# Editing a minibinder against N-alpha-acetyltransferase 60

The target is N-alpha-acetyltransferase 60 from Psathyrellaceae.

Target sequence: MALAIRPLRAHDLPHLKDLHRILLPVRYPPQFFLQLLIVPERSCLVAIDAGNLVGFVSATLHIPAPADDQLGTVRATPPRIELLTLGVAAPYQNAGLATLLVKAIHESLRKRLDKIRPDCTSLVTCAHVATTNAPAIAFYERLGLYVIPDIIRGFYRTASGPRDAHLVMGVL

Starting binder sequence: MKITMIDKDEDLLSIFFDDGSSLHLTDAGTIYLLEQNEDGRVIKVYKFDKESKTFKLILEREQ

Predicted complex (target, then binder):
């Protein structure tokens, strides 16, 4: 098995869209996927086995504006990685691939942050998770993220109506 | 340069070329041209500017 994780290519877009539709209840507009290639803050990695796209992780890097330290201003919020989508095809589940994908995109975006803000040492990771998705919540907790108890009502749009979310956050 | 794939859904038409470039037309009429390096990474993004009728570079990445 020659499994590889690499950046999203433009030619992957149709397969990426298809795998999202298979794996995730949320319906993403087609421009969401193009934005993973064209918006500078966005990133997407894919897992490839024998030419087949079998997993994905997408994220955005939020870098707040620098604080004005000449005036003694308040501390800016730390930079953060917001995980947007994460999925692994059914045959590849429960083998640690989701963990590898999250660690790979975190490392990639950490390196990007280091180039942009070499003086910044902190980086927070966050994600949203449906309140009813116990397996995903457990996965994020095993990664070291904490569930914020507040409920974000109607965060997800699905074919069966809105779904509520928790924010999960932490340092990976 | 030859087309290798066309993908269309209700909001987006994408045309892919054998040199790794691709063209994307949204339902709002926005046109993007993407160029990638030999490793497949998108390194340049152009947006068609309707006023000047030219493609303008909006994103460039290191190879």
């Amino acid at each position: 098995m020659a499994l590889a994780i690499r950046p999203l290519r433009a030619h992957d877009l149709p397969h990426l869209k298809d795998l999202h539709r298979i794996l995730l209840p949320v319906r993403y507009p087609p421009q969401f996927f193009l934005q993973l290639l064209i918006v500078p803050e966005r990133s997407c990695l894919v897992a490839i086995d024998a030419g087949n796209l079998v997993g994905f992780v997408s994220a955005t890097l939020h870098i707040p504006a620098p604080a004005d330290d000449q005036l003694g201003t308040v501390r800016a919020t730390p930079p953060r990685i917001e995980l947007l989508t994460l999925g692994v095809a059914a045959p590849y589940q429960n083998a640690g691939l989701a963990t590898l994908l999250v660690k790979a995109i975190h490392e990639s975006l950490r390196k990007r942050l280091d180039k942009i803000r070499p003086d910044c040492t902190s980086l927070v990771t966050c994600a949203h998770v449906a309140t009813t998705n116990a397996p995903a919540i457990a996965f994020y907790e095993r990664l070291g993220l904490y569930v914020i108890p507040d409920i974000i009502r109607g965060f997800y749009r699905t074919a069966s109506g809105p779904r509520d979310a928790h924010l999960v956050m932490g340092v990976l | 340069m030859k087309i290798t794939m066309i993908d269309k859904d209700e909001d987006l038409l994408s045309i892919f070329f054998d040199d790794g470039s691709s063209l994307h037309l949204t339902d709002a009429g926005t046109i993007y041209l993407l160029e990638q390096n030999e490793d497949g990474r998108v390194i340049k993004v152009y947006k068609f500017d309707k006023e000047s009728k030219t493609f303008k570079l909006i994103l460039e990445r290191e190879q």

Every structure and binding outcome here is predicted by computation, not measured.

## Variant 1: Asp39Glu

Following Asp39Glu, the complex shows impaired predicted binding. In the starting design, the first parent, loop residue Asp39 makes a backbone hydrogen bond to target Arg9. Glutamate keeps the charge and adds one carbon, yet the variant cannot be placed reliably on the target. The loop may depend on the shorter side chain for its shape.

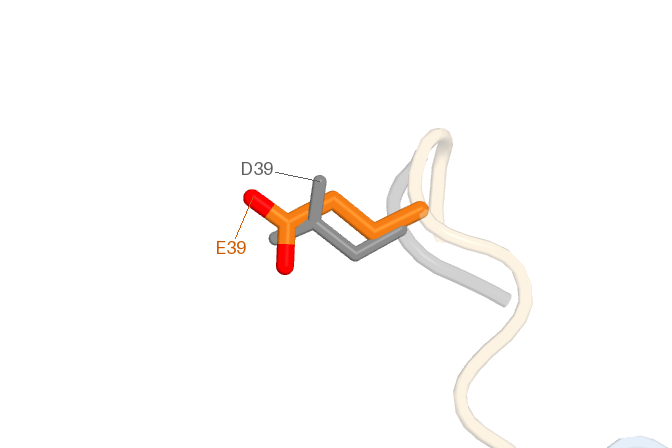
Asp39Glu, with the old side chain gray and the new one orange; target residues, blue in close-ups, are too distant to appear here. Only one of the repeated predictions is pictured each time, with dashes for its possible hydrogen bonds; only those that persist from model to model count as bonds in the text.

## Variant 2: Phe17Tyr + Arg61Leu

With Phe17Tyr + Arg61Leu present, the binder's hold is predicted to loosen. The parent's Phe17 only grazes target His11, while its Arg61 hydrogen-bonds to the backbone of target Leu37. A leucine side chain cannot make that bond, but with paired edits and no dependable complex, the cause stays open.

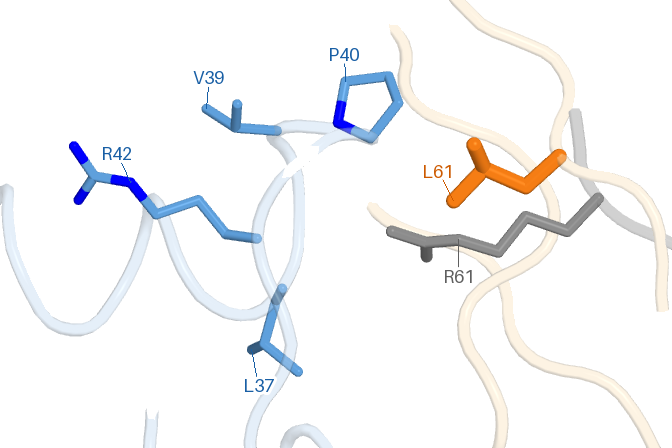
Arg61Leu beside target Leu37, Val39, Pro40 and Arg42.

## Variant 3: Glu62Asp

The Glu62Asp variant is modelled as neither stronger nor weaker than the parent. The shorter acid loses the loop's salt bridge to target Lys115, and binder Thr26 leaves target Gln31. Neither contact seems essential here, and the parent stays.

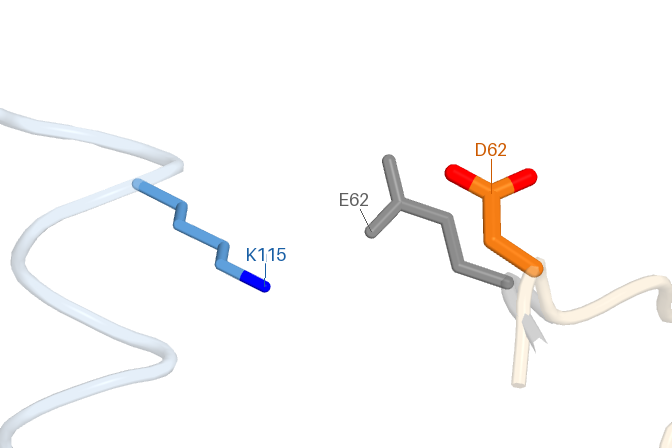
Glu62Asp with target Lys115.

## Variant 4: Phe16Leu

When Phe16Leu is introduced, predicted binding declines. Phe16, on the binder's second strand, rests against Ala10 and His11 of a target helix. With leucine, no convincing bound arrangement emerges, suggesting that hydrophobicity alone does not replace the broad, flat ring.

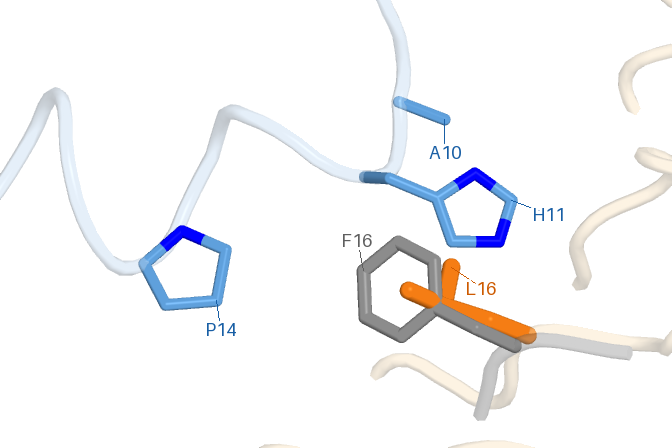
Phe16Leu with target Ala10, His11 and Pro14.

## Variant 5: Phe17Met

If Phe17Met is introduced, binding is expected to stay about the same. Methionine brushes target His11 as lightly as phenylalanine does, so this ring seems to matter less than its neighbour. Binder Thr26 again loses target Gln31. The edit is not kept.

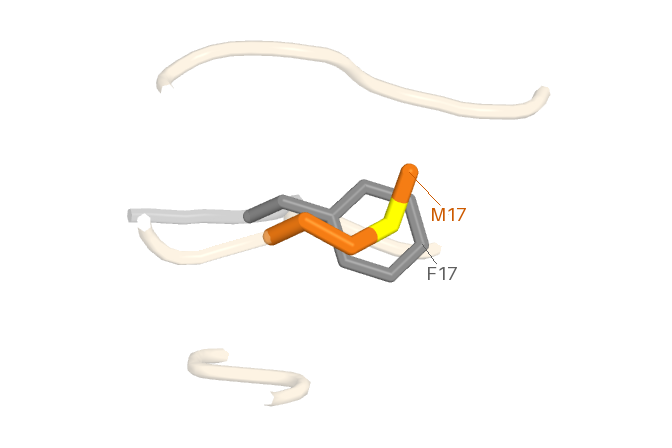
Phe17Met, with no target residue near enough to draw.

## Variant 6: Leu59Ile

Following Leu59Ile, predicted binding is unchanged. Both isomers sit against target Ile38 and Pro40 from the binder's sixth strand. Binder Arg61 gains a hydrogen bond to the backbone of target Ile38, while binder Thr26 loses target Gln31. The starting design remains the parent.

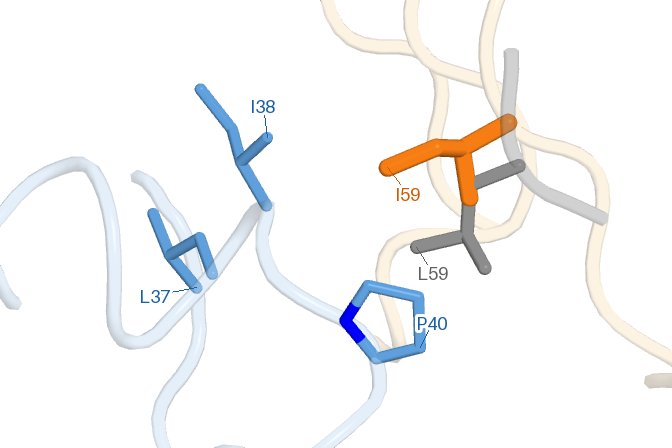
Leu59Ile beside target Leu37, Ile38 and Pro40.

## Variant 7: Glu38Lys + Arg41Glu

Provided Glu38Lys + Arg41Glu is present, the binder's hold is predicted to tighten. The parent's Arg41 lies near target Arg112, placing two positive charges together. Its replacement, glutamate, removes that pairing and lightly touches target Pro7. Binder position 38 makes no lasting contact with either side chain. Relief of repulsion is a plausible explanation, although neither edit is tested alone. This variant becomes the parent.

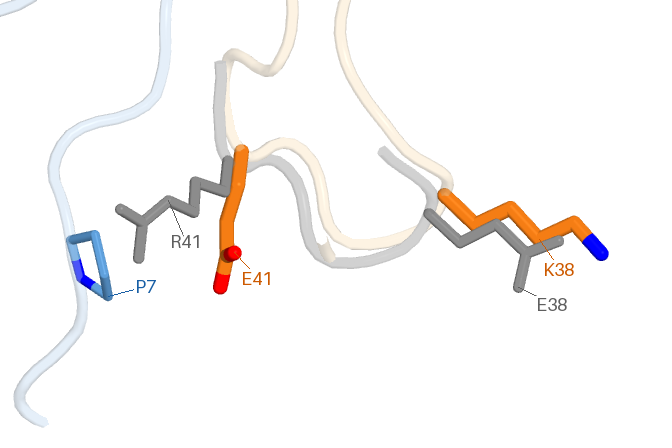
Glu38Lys + Arg41Glu with target Pro7.

## Variant 8: Met5Leu

Built from the new parent, the Met5Leu variant is the weaker predicted binder. Met5, on the binder's first strand, lies against target Pro14, which leucine scarcely reaches. The longer, unbranched methionine may fit the proline ring better in this parent, and it stays.

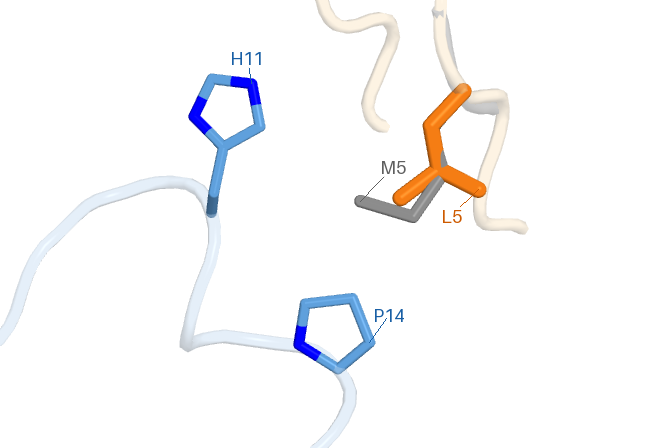
Met5Leu with target His11 and Pro14.

## Variant 9: Met5Leu + Thr26Val

When Met5Leu + Thr26Val is introduced, predicted binding declines sharply. The binder shifts on the target: position 5 loses steady contact, and position 26 trades target Gln31 for target Leu13. Binder Asp9 and Leu12 now meet target Pro14, with Leu12 also reaching target His11.

Meanwhile, binder Asp7 leaves target Pro14, and both aspartates lose their salt bridges to target Lys17. The new packing apparently fails to make up for these losses.

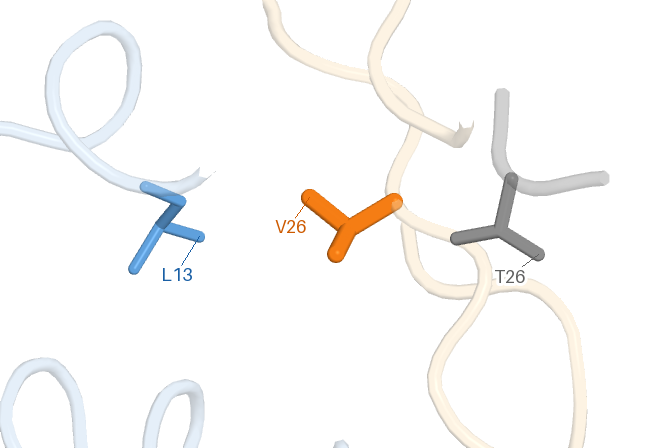
Thr26Val near target Leu13, with the old binder laid onto the new pose.

## Variant 10: Thr26Val

If Thr26Val alone is introduced, binding is predicted to weaken greatly. Thr26, on the binder's third strand, contacts target Gln31 in this parent. Valine swaps its hydroxyl for a methyl, and the variant finds no trustworthy placement. The hydroxyl may suit the polar glutamine in this particular arrangement. The parent is retained.

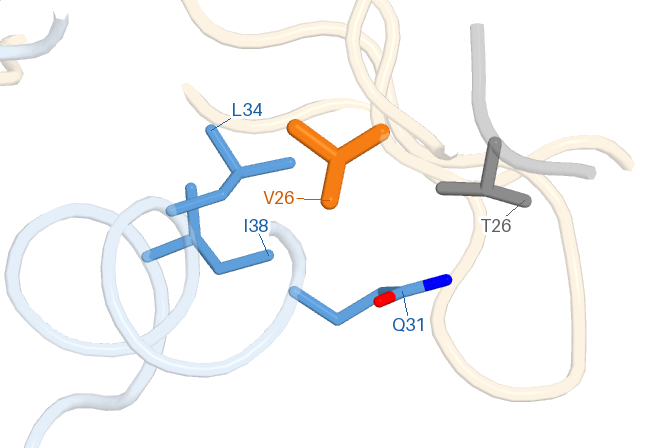
Thr26Val laid onto the parent's pose, with target Gln31, Leu34 and Ile38.

## Variant 11: Gln36Pro

Following Gln36Pro, the complex shows improved predicted binding. Gln36, on the binder's fourth strand, skims target Arg9, Ala10 and His11, whereas proline has no stable contact. The gains lie elsewhere: binder Phe17 forms a backbone hydrogen bond to target His11, and binder Val42 settles against target Leu37. Binder Arg61 also approaches the like charge of target Arg112.

Proline restricts the backbone and may help seat the neighbouring strands, though removing glutamine could also matter. The edit is carried forward.

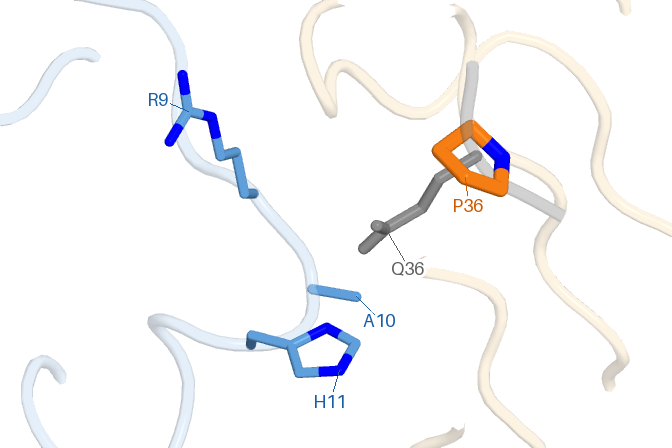
Gln36Pro with target Arg9, Ala10 and His11.

## Variant 12: Phe16Ala

With Phe16Ala present, the binder's hold is predicted to loosen greatly. The parent's ring covers target Ala10, His11 and Pro14, and alanine no longer reaches the proline. Binder Met5 gains target His11, but hydrogen bonds disappear between binder Phe17 and target His11, and between binder Arg61 and target Leu37. Binder Leu59 also leaves target Ile38. Such scattered losses suggest that the ring steadies the wider interface.

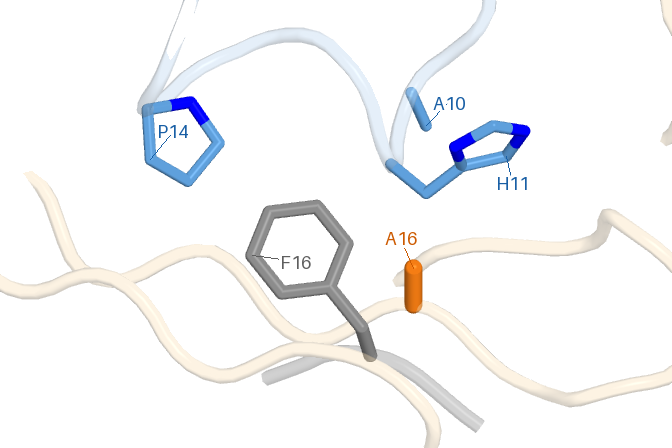
Phe16Ala with target Ala10, His11 and Pro14.

## Variant 13: Thr26Val

The Thr26Val variant, now built from the parent carrying Pro36, is the stronger predicted binder. Here binder Thr26 has no persistent contact to lose, and valine lightly touches target Gln31 and Leu34. Binder Asp9 gains packing against target Lys17 and a salt bridge to target Arg21, while binder Glu10 pairs with target Arg27.

These charge pairs may explain the gain better than valine's own contacts do. Only Gln36Pro separates this sequence from variant 10, so the effect of valine depends on that background. This variant becomes the parent.

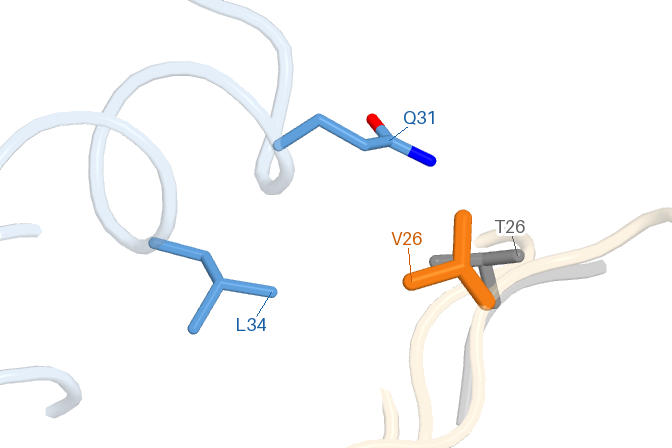
Thr26Val with target Gln31 and Leu34.

## Variant 14: Met5Leu + Glu35Leu

When Met5Leu + Glu35Leu is introduced, predicted binding holds steady. Binder Leu5 again only grazes target Pro14, and binder Asp7 loses its contact there. Binder position 35 has no consistent target partner before or after. Either Glu35Leu compensates or this parent tolerates Leu5 better; the contacts do not say which. Neither edit is kept.

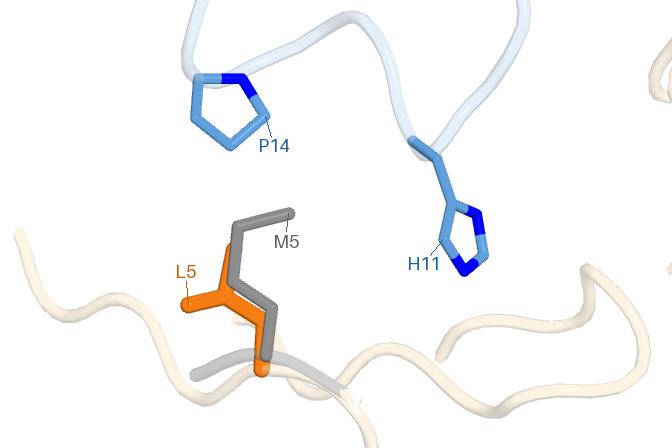
Met5Leu beside target His11 and Pro14.

## Variant 15: Phe16Ile + Glu41Arg

If Phe16Ile + Glu41Arg is introduced, binding is expected to weaken. Isoleucine keeps target Ala10 but loses target His11 and Pro14. Arginine preserves contact with target Pro7 while restoring positive charge near target Arg112. Binder Met5 gains target His11, and binder Asp9 loses its packing against target Lys17. Reduced coverage and renewed repulsion could each contribute.

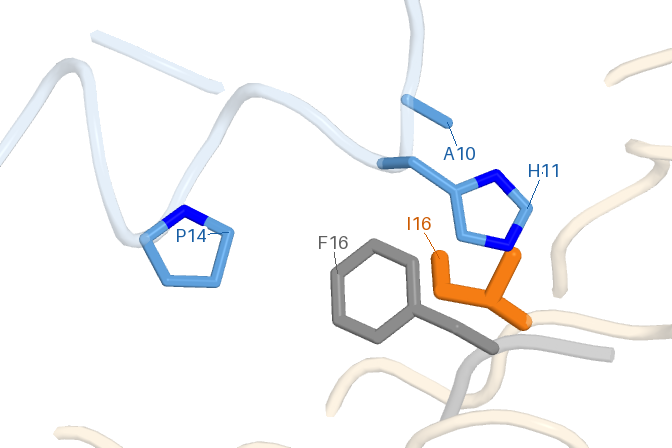
Phe16Ile with target Ala10, His11 and Pro14.

## Variant 16: Glu10Gln + Leu59Ile

Following Glu10Gln + Leu59Ile, predicted binding is impaired. Neutral glutamine still rests on target Pro30 but gives up the salt bridge to target Arg27. Isoleucine keeps target Pro40 and loses target Ile38. Leu59Ile is tolerated in variant 6, but there it keeps both contacts, so the lost charge cannot take all the blame. The parent stays.

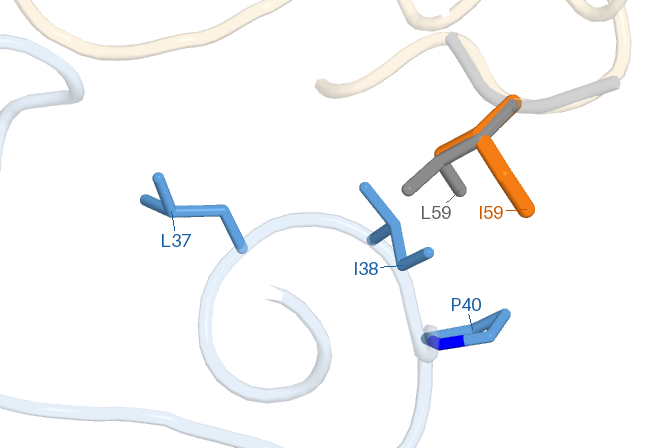
Leu59Ile with target Leu37, Ile38 and Pro40.

## Thr26Val + Gln36Pro + Glu38Lys + Arg41Glu

Variant 13 is the best design overall, with a confidently modelled interface and far better predicted binding than the start.

Final binder sequence: MKITMIDKDEDLLSIFFDDGSSLHLVDAGTIYLLEPNKDGEVIKVYKFDKESKTFKLILEREQ

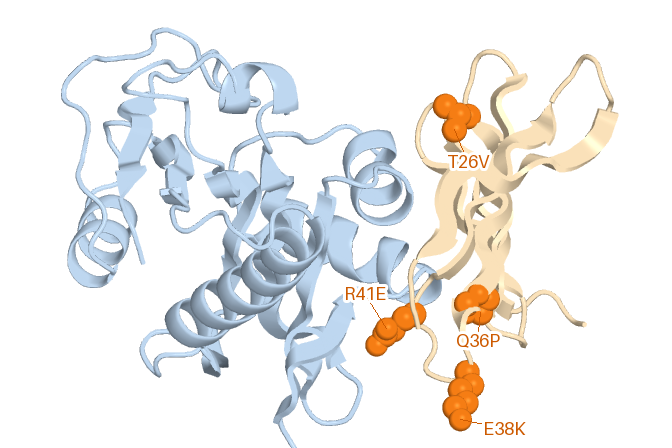
The final complex, with the target pale blue, the binder pale orange and the side chains that differ from the start as orange spheres.

The predictions favor phenylalanine at binder position 16, covering target Ala10, His11 and Pro14, with methionine the safer choice at position 5. A second, largely hydrophobic patch, target Leu34, Leu37, Ile38 and Pro40, takes the rings and aliphatic side chains of binder His24, Tyr32, Leu34, Val42, Val45 and Leu59.

Around these patches, the predictions favor acids: binder Asp7, Asp9 and Glu10 facing target Lys17, Arg21 and Arg27, Asp39 in its loop, and Glu41, introduced together with Lys38. They also favor proline at binder position 36, and valine at 26 only with that proline present. Binder positions 17 and 62 tolerate methionine and aspartate, respectively.

The changes to avoid in the binder, on these predictions, are shrinking Phe16 and lengthening Asp39. Paired edits also argue, less firmly, against neutralizing Glu10, returning arginine to position 41 or placing leucine at 61.